# Design review: a nanobody against a CdiI immunity protein domain

The target is the CdiI immunity protein domain-containing protein from Gammaproteobacteria.

Target sequence: MKKRNGRLNGVMYALFHLRNLEDARANQYMYNIYDLFTQEFDATTQNETITTIELALESGNINQFCTLPGLPGSDEFKTEYLKIVLSHLKGAIA

Starting nanobody, numbered sequentially along the chain shown: QVQLQESGGGLVQAGGSLRLSCAVSGSISSFYYLGWYRQAPGKQREFVASISRNGNIYYRDSVKGRFTISRDNAKNTVYLQMNSLKPEDTAVYYCNALGPGGSPEDPDELYWGQGTQVTVSS

The predicted pose of the binder on its target:
């Protein structure tokens, strides 16, 4: 298994910009995550990103794959954020 | 091995301007995001500005209209032009880059500079 300890840095980068979860669903900042995922990641990286989000959610260790210092939000907020992101990313490859 | 080095910090009076530079040892066109963060004593590191590979630019609300992020891909340099500086802008400013970098062992890595001090006196 390839190194995963920073795999979600790109996905979680938007947390610096978000005021609430409603911003995550319709916010301009989510556009960069979607654009990165669909235009920059190859199919292997896309699948690894999705699998890594799923592992973080299943394990309950939501920060395990992110090394961004000073990332805002409670673990509960980050968990709901990642669920929203996961839904969007799975929709992008369906 | 990607290295980032900030410069251009210093002491300036309120209302003044500074231009920060970040020299990157690798090609900046390969990174997904390039950005500036800052950290005041006793506070968490906070986002200031970023520019995506596609050229999308984001600012923290409190600096919007006063700060401008830009890049020069030929010089592998990221800039932060800071105008109308306020005492609350006082912090150590860090350049960062997110992306695959130059090493196959470190995909999607986040790289940070050492920081440059900005002090805004009233």
């Amino acid at each position: 298994m390839k190194k995963r300890n920073g795999r979600l840095n790109g996905v979680m980068y938007a947390l610096f910009h978000l005021r609430n979860l409603e911003d995550a669903r319709a916010n301009q900042y989510m556009y960069n995550i979607y654009d990165l995922f669909t235009q920059e990641f190859d199919a292997t990286t896309q699948n690894e990103t999705i699998t890594t989000i799923e592992l973080a959610l299943e394990s309950g260790n939501i920060n395990q794959f992110c090394t961004l210092p000073g990332l805002p939000g409670s673990d509960e907020f980050k968990t709901e954020y990642l669920k929203i992101v996961l839904s969007h990313l799975k929709g992008a490859i369906a | 091995q990607v290295q980032l080095q900030e410069s251009g910090g210093g002491l300036v009076q309120a209302g003044g301007s500074l231009r920060l530079s970040c020299a990157v040892s690798g090609s900046i066109s390969s990174f997904y995001y390039l950005g500036w963060y800052r950290q005041a004593p006793g506070k968490q590191r906070e986002f200031v500005a970023s520019i995506s590979r596609n050229g999308n630019i984001y600012y923290r609300d409190s600096v919007k209209g006063r700060f401008t992020i830009s890049r020069d891909n030929a010089k592998n340099t990221v800039y932060l032009q800071m105008n109308s500086l306020k005492p609350e802008d006082t912090a150590v400013y860090y350049c960062n880059a997110l992306g695959p970098g130059g090493s196959p062992e470190d995909p999607d890595e986040l790289y940070w500079g050492q920081g440059t001090q900005v002090t805004v006196s009233s």

The structures and the changes in binding described here are a computational model's predictions; none of them was observed in an experiment.

## E105R and L110Y

Candidate E105R with L110Y, both in CDR3 of the starting design -> predicted affinity loss. The starting design remains the current lead. There, the binder's Glu105 has no steady partner, while its Leu110 packs against target Leu68. The model finds no trustworthy placement for the candidate, so the new contacts of Arg105 and Tyr110 cannot be read. One possible reason is charge: Arg105 replaces an acidic residue with a basic one, and the target's N-terminal stretch is already rich in Lys and Arg. The pair does not show which change matters more.

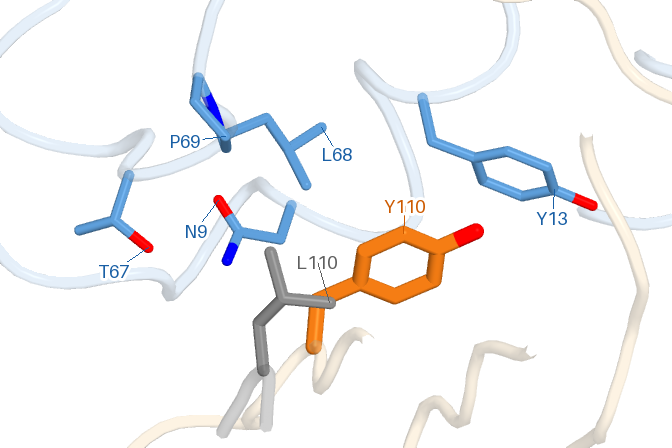
Close-up of L110Y, with the old side chain in gray, the new one in orange and target residues including Tyr13, Thr67 and Leu68 in blue. Each close-up shows one of several predicted models, with close polar atoms joined by dashes; the description keeps to bonds found in a majority of the models.

## Y33F and G35R

Y33F with G35R, both in CDR1, appears to impair binding to the target badly, according to the model. Neither change is kept. In the current lead, the binder's Tyr33 packs on target Asn32, and Gly35 only grazes target Tyr13. Once again the candidate has no reliable modelled pose, so its contacts stay unknown. Y33F is a mild change that keeps the aromatic ring, whereas G35R puts a long, charged side chain where there was none. Arg35 may therefore be the harder change to accommodate, though the pair cannot prove it.

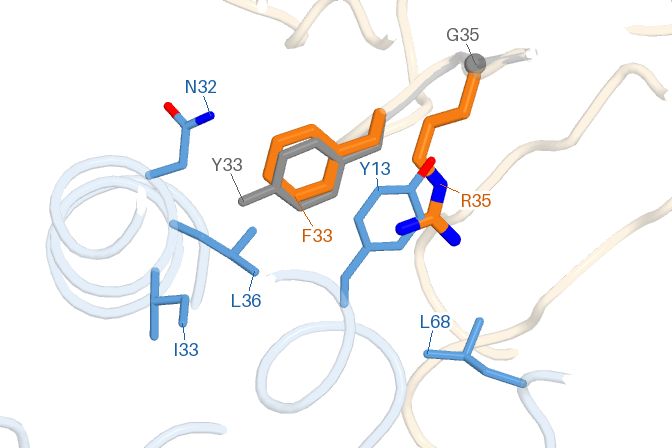
Close-up of Y33F and G35R, laid onto the earlier design's pose, with target residues including Tyr13, Asn32 and Leu68.

## I57T and L110A

Should I57T in CDR2 and L110A in CDR3 be made together, recognition of the target is predicted to continue about unaltered. The current lead stays as it was. The binder's residue 57 has no steady target contact as either Ile or Thr. At 110, Leu packs on target Leu68, while the smaller Ala merely brushes target Asn9 and Thr67. Elsewhere, the binder's Asp108 now packs on target Arg7, and its backbone hydrogen-bonds to target Asn9. These new contacts may make up for the packing lost at 110.

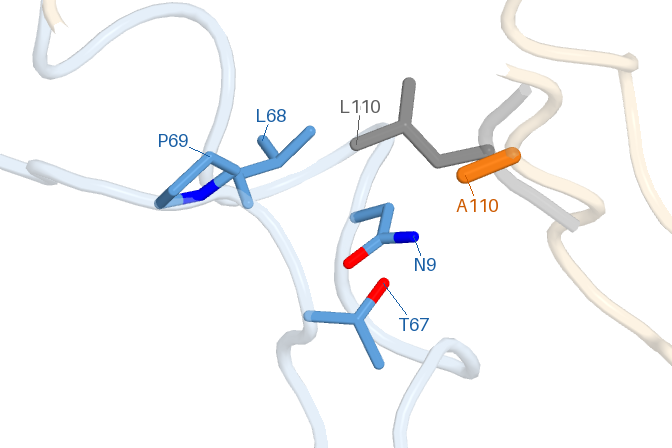
Close-up of L110A, with target residues Asn9, Thr67, Leu68 and Pro69.

## L98R and L110V

Summary for L98R with L110V, both in CDR3: a predicted setback. The starting design is still the current lead. Its Leu98 packs on target Asn9 and its Leu110 on target Leu68. The candidate's pose is too uncertain to say what Arg98 or Val110 touches. L110V only trims a hydrophobic side chain, but L98R brings a positive charge towards a target segment that already carries several. Repulsion there is a plausible cause, though the two changes are not separated.

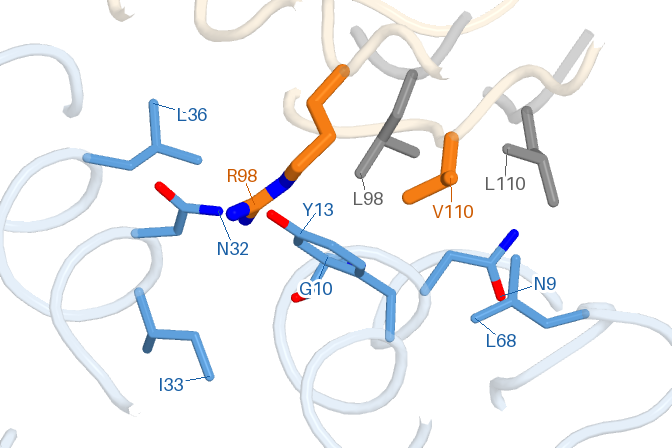
Close-up of L98R and L110V, with target residues including Asn9, Gly10, Tyr13 and Leu68.

## S52F and N56H

Candidate S52F with N56H, both in CDR2 -> predicted affinity gain. Both changes are carried forward, and this design becomes the current lead. Before, the binder's Ser52 barely met target Asn32 and Asn56 had no steady partner. Now His56 hydrogen-bonds to target Asn32 and packs on it, while Phe52 has no steady contact of its own. The pose also shifts: the binder's Asp108 gains packing on target Arg7, and Arg53 loses packing on target Glu40. His56 is both polar and aromatic, which may suit Asn32, but the contribution of Phe52 is unresolved.

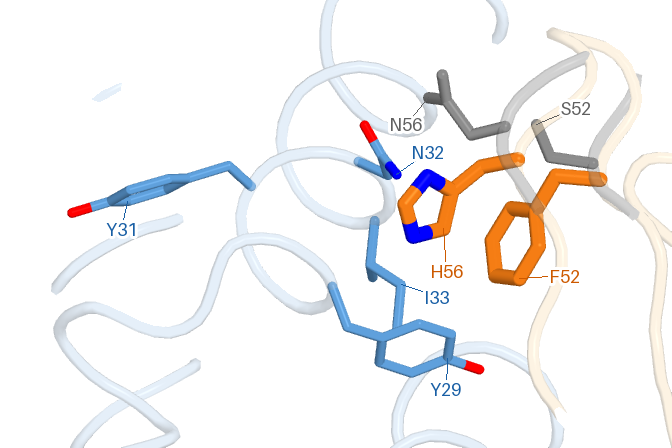
Close-up of S52F and N56H, with target residues Tyr29, Tyr31, Asn32 and Ile33.

## H56Q and P107S

H56Q in CDR2 with P107S in CDR3 appears to have no real effect on binding to the target, as modelled. The current lead keeps His56 and Pro107. Gln56 gives up the hydrogen bond and packing on target Asn32 and packs on target Asp35 instead. Residue 107 makes only glancing contacts as either Pro or Ser. With a shift in pose, the backbone of the binder's Asn54 gains a hydrogen bond to target Glu40. In exchange, Tyr37 leaves target Pro69, Ser50 leaves Tyr13 and Tyr58 leaves His17. Gln is also polar, which may help explain why position 56 tolerates it here.

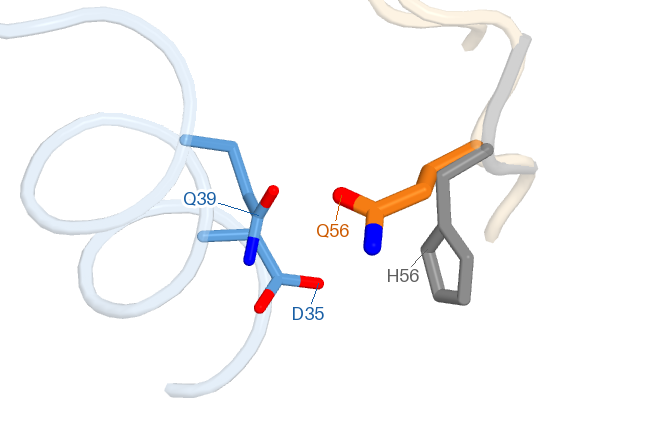
Close-up of H56Q, with the old binder laid onto the new pose and target residues Asp35 and Gln39.

## Y33T and N96K

Should Y33T in CDR1 and N96K in CDR3 be made, recognition of the target is predicted to deteriorate. Neither is adopted. In the current lead, the binder's Tyr33 packs on target Tyr13; Thr33 hardly reaches it. Lys96, where Asn96 had no steady contact, both hydrogen-bonds to and packs on that same Tyr13. Even so, the binder's Tyr37 and Arg45 lose target Pro69, and Tyr58 loses target Tyr29. Thr lacks an aromatic ring to set against Tyr13, and the new Lys contact apparently does not compensate.

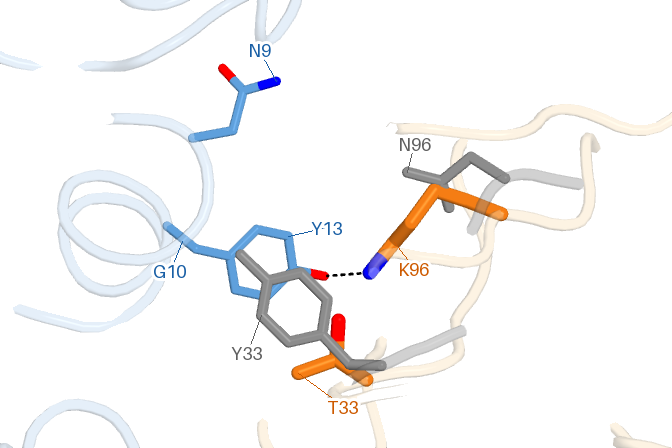
Close-up of Y33T and N96K, with target residues Asn9, Gly10 and Tyr13.

## Y33K and Y58D

Summary for Y33K in CDR1 with Y58D in CDR2: a setback, by the model's reckoning. The current lead is unchanged. Lys33 still packs on target Tyr13, as Tyr33 did. At 58, Tyr packs on target His17 and Tyr29, whereas Asp hydrogen-bonds to target Gln28 and Asn32. The pose shifts, and the binder's Leu98 gains target Gly10, but Tyr37 loses Pro69, and Phe47 and Ser50 both lose Tyr13. Asp is small and charged, so it probably cannot replace the broad aromatic surface of Tyr58, though Y33K may contribute too.

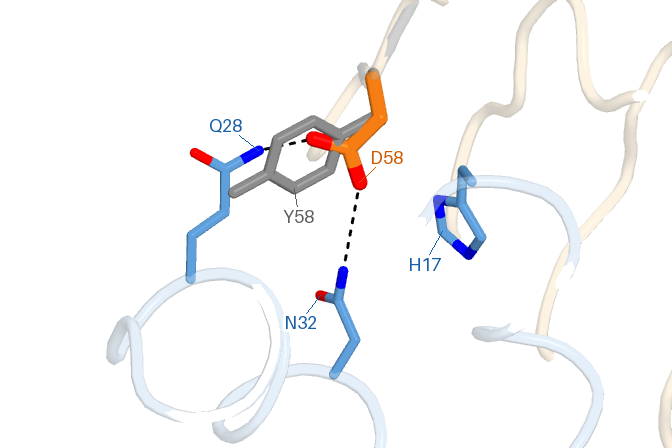
Close-up of Y58D, with the old binder laid onto the new pose and target residues His17, Gln28 and Asn32.

## Y33F and L98Y

Candidate Y33F in CDR1 with L98Y in CDR3 -> predicted affinity gain. Both changes join the current lead. Phe33 keeps the packing on target Tyr13 and adds target Leu68. Leu98 packed on target Asn9; Tyr98 does so too, while also packing on Gly6 and hydrogen-bonding to its backbone. Nearby, the binder's Tyr37 gains a hydrogen bond to the backbone of target Pro69, and Tyr58 adds packing on Tyr13 and Asn32. Some packing by Tyr37, Arg45 and Phe47 is lost. Tyr98 offers both a ring and a hydroxyl, a likely advantage beside this polar segment, but credit remains shared.

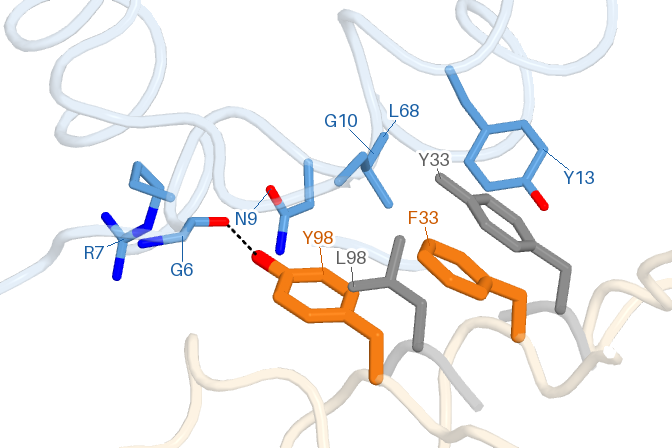
Close-up of Y33F and L98Y, with target residues including Gly6, Asn9, Tyr13 and Leu68.

## Y32L and P100F

Y32L in CDR1 with P100F in CDR3 appears to have almost no effect on predicted binding to the target. The current lead keeps Tyr32 and Pro100. Leu32 still packs on target Leu36 and Phe41 but drops Glu40. Phe100, replacing a Pro with no steady contact, packs on target Arg7, Phe41 and Thr45, and the binder's Phe52 gains Leu36. Against this, Tyr58 loses its hydrogen bond and packing with target Asn32, and Asp108 loses a salt bridge with target Arg4. New hydrophobic packing and lost polar contacts may roughly cancel.

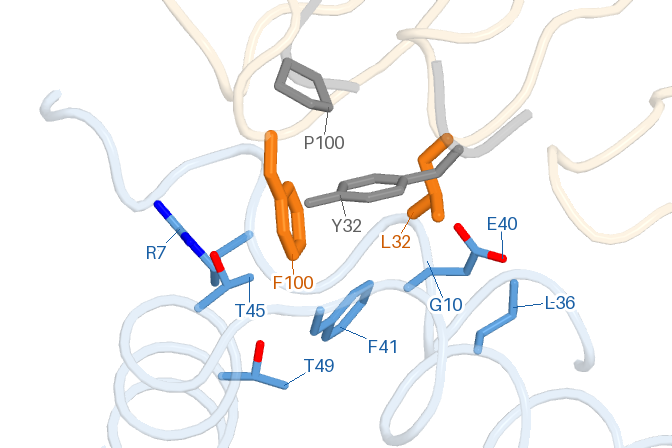
Close-up of Y32L and P100F, with target residues including Arg7, Leu36, Glu40 and Phe41.

## Y32L and P107D

Should Y32L in CDR1 and P107D in CDR3 be made, recognition of the target is predicted to improve by a large margin. Both are carried forward in a new current lead. Leu32 now packs only on target Phe41, without Leu36 or Glu40. Pro107 grazed target Arg4, and Asp107 has no steady contact. The binder's Phe52 gains target Gly10 and Leu36, and Asn54 packs on Glu40, but the same Tyr58 and Asp108 contacts are lost as with Y32L and P100F. The contacts do not account for so large a gain. Asp107's negative charge near the target's basic N-terminal stretch may help without a fixed partner.

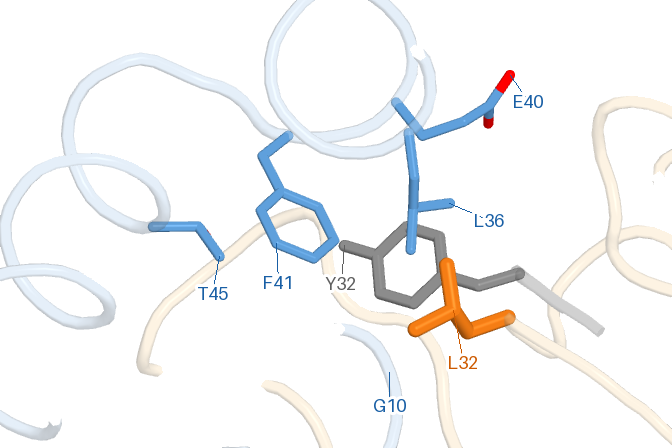
Close-up of Y32L, with target residues including Gly10, Leu36, Glu40 and Phe41.

## F52Y and Y59F

Summary for F52Y with Y59F, both in CDR2: a large predicted setback. The current lead retains Phe52 and Tyr59. Phe52 packs on target Gly10, Tyr13 and Leu36; Tyr52 keeps Tyr13, adds Asn32 and hydrogen-bonds to His17, but loses Gly10 and Leu36. The backbone of Tyr59 hydrogen-bonds to target His17, a contact missing with Phe59. As the pose shifts, the binder's Phe33 also loses target Asn9 and Leu68. The added hydroxyl may suit the hydrophobic surroundings of residue 52 poorly, but Y59F could be equally responsible.

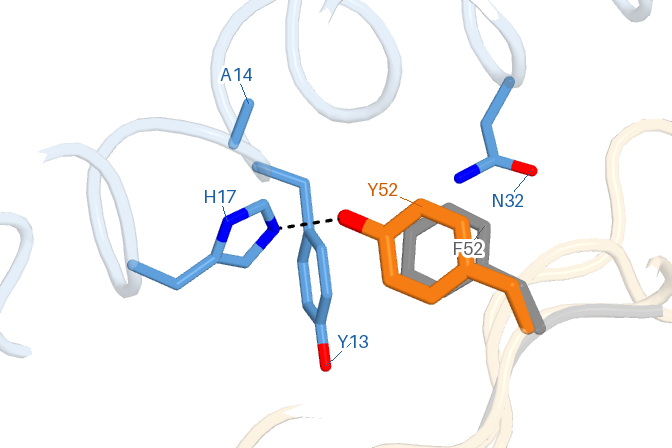
Close-up of F52Y, with the old binder laid onto the new pose and target residues Tyr13, Ala14, His17 and Asn32.

## H56L and D106G

Candidate H56L in CDR2 with D106G in CDR3 -> large predicted affinity loss. Neither change is kept. His56 packs on target Asn32 and Asp35 and hydrogen-bonds to Asp35; Leu56 keeps only the packing on Asn32. Residue 106 touches the target lightly in both forms, near Lys2 as Asp and near Lys2, Lys3 and Arg7 as Gly. The binder's Arg53 and Asn54 gain contacts with target Glu40 and Asp35, yet these do not rescue the prediction. Leu's side chain cannot hydrogen-bond to Asp35, a likely part of the cost, with D106G's share unknown.

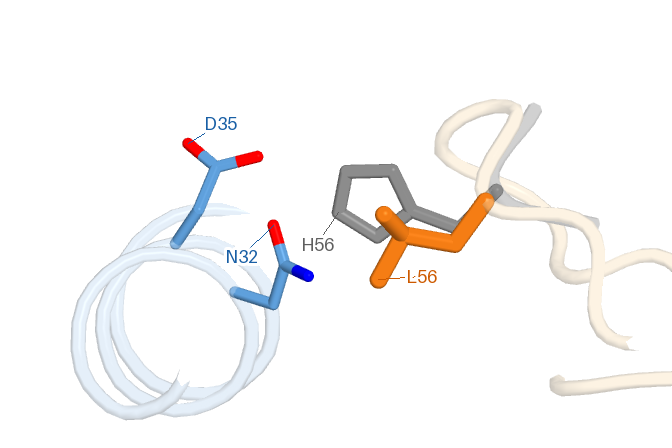
Close-up of H56L, with target residues Asn32 and Asp35.

## S50A and Y58D

S50A with Y58D, both in CDR2, appears to impair binding to the target severely in the model. The current lead stands. Ala50 packs on target Tyr13 just as Ser50 does. Asp58 keeps contact with target His17 and Tyr29 but loses Tyr13, and the binder's Phe52 loses Gly10. Gains by Leu32 on target Leu36 and by Phe47 on His17 do not offset this. Replacing a large aromatic side chain with a small charged one is the likelier problem, although S50A is not tested alone.

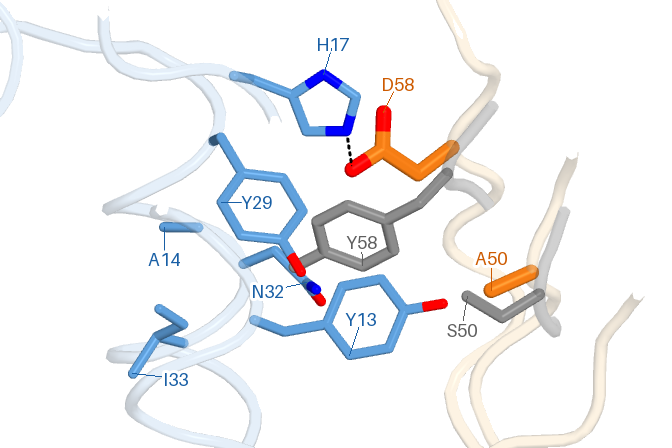
Close-up of S50A and Y58D, with target residues including Tyr13, His17 and Tyr29.

## E105Q and L110V

Should E105Q and L110V be made, both in CDR3, recognition of the target is predicted to deteriorate sharply. The current lead keeps Glu105 and Leu110. The backbone of Glu105 hydrogen-bonds to target Lys2, but Gln105 has no steady contact. Leu110 packs on target Thr67, while Val110 moves to Asn9 and Leu68. The pose shifts: the binder's Phe33 loses Asn9 and Leu68, and Tyr37 exchanges its hydrogen bond to the Pro69 backbone for packing on Tyr13 and Phe16. Losing a negative charge near Lys2 may hurt, but L110V is not excluded.

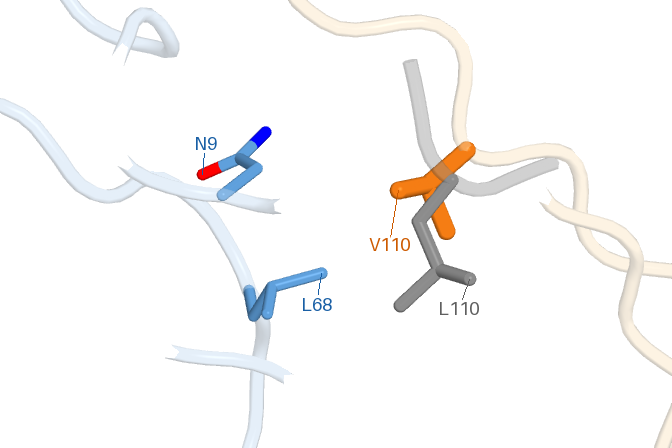
Close-up of L110V, with the old binder laid onto the new pose and target residues Asn9 and Leu68.

## F33V and L110F

Summary for F33V in CDR1 with L110F in CDR3: a large setback, as predicted. Neither enters the current lead. Phe33 packs on target Asn9, Tyr13 and Leu68; Val33 retains only Tyr13. Phe110 leaves target Thr67 for Tyr13 and Leu68. With the shifted pose, the binder's Tyr37 loses target Pro69 while gaining Tyr13 and Phe16, and Phe47 trades Tyr13 for His17. Val is smaller and has no ring, so it probably fills the space beside Tyr13 less well, but the larger Phe110 may also disturb the fit.

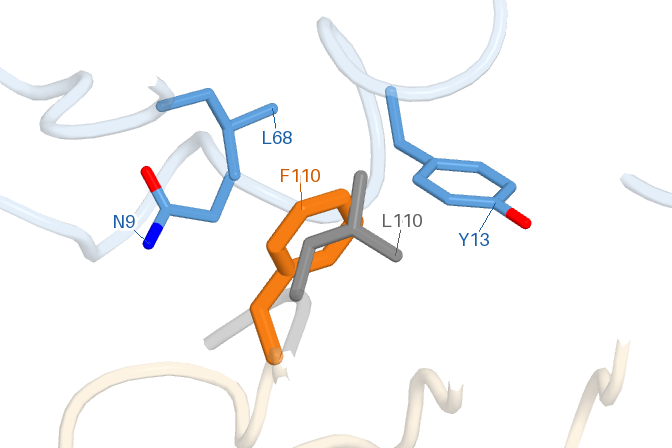
Close-up of L110F, with the old binder laid onto the new pose and target residues Asn9, Tyr13 and Leu68.

## The resulting design

The overall best is the design carrying Y32L, Y33F, S52F, N56H, L98Y and P107D. It is predicted to bind far better than the starting nanobody, with a confidently modelled interface.

Final nanobody sequence: QVQLQESGGGLVQAGGSLRLSCAVSGSISSFLFLGWYRQAPGKQREFVASIFRNGHIYYRDSVKGRFTISRDNAKNTVYLQMNSLKPEDTAVYYCNAYGPGGSPEDDDELYWGQGTQVTVSS

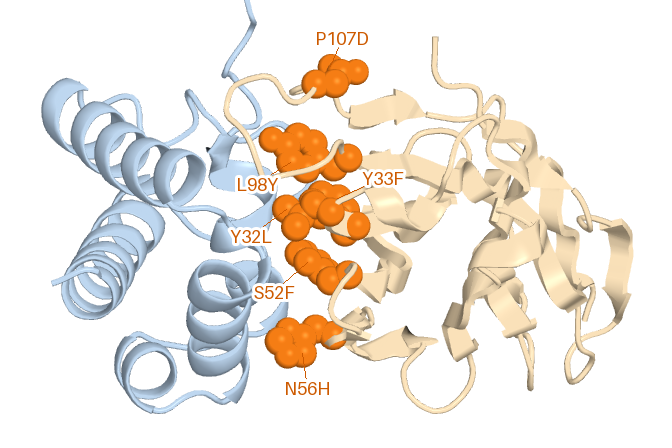
The whole final complex, with the target in pale blue, the binder in pale orange and the side chains that differ from the start as orange spheres.

## What this target wants from a binder

The predictions favor an aromatic cluster around target Tyr13, built from the binder's Phe33, Phe47, Phe52 and Tyr58. At 33, Thr, Lys and Val all appear in losing pairs; Phe appears in one losing and one winning pair, so its partner matters. At 58, Asp loses in both pairs that contain it. At 52, Phe looks preferable to Tyr, though Y59F clouds that comparison.

Position 56 should stay polar, facing target Asn32 and Asp35: His is the choice in the best design, Gln is tolerated in an earlier one, and Leu falls in a losing pair. Position 98 favors Tyr, which reaches Gly6 and Asn9, while Arg there is a risk.

The target's basic N-terminal stretch, including Lys2, Lys3 and Arg4, calls for an acidic CDR3. Glu105 and Asp108 contact it in the final model, and Asp107 may help by charge alone. Avoid removing or reversing the charge at 105, though both tests also altered Leu110.

Leu110 is best left alone: Ala is neutral in one pair, while Tyr, Val and Phe occur only in losing ones. Leu32 is acceptable, but its own benefit is unproven. Finally, keep the predicted salt bridges from the binder's Arg53 to target Glu40 and from Asp61 to target Arg19; neither binder residue was varied, so their value is an inference from the modelled contacts.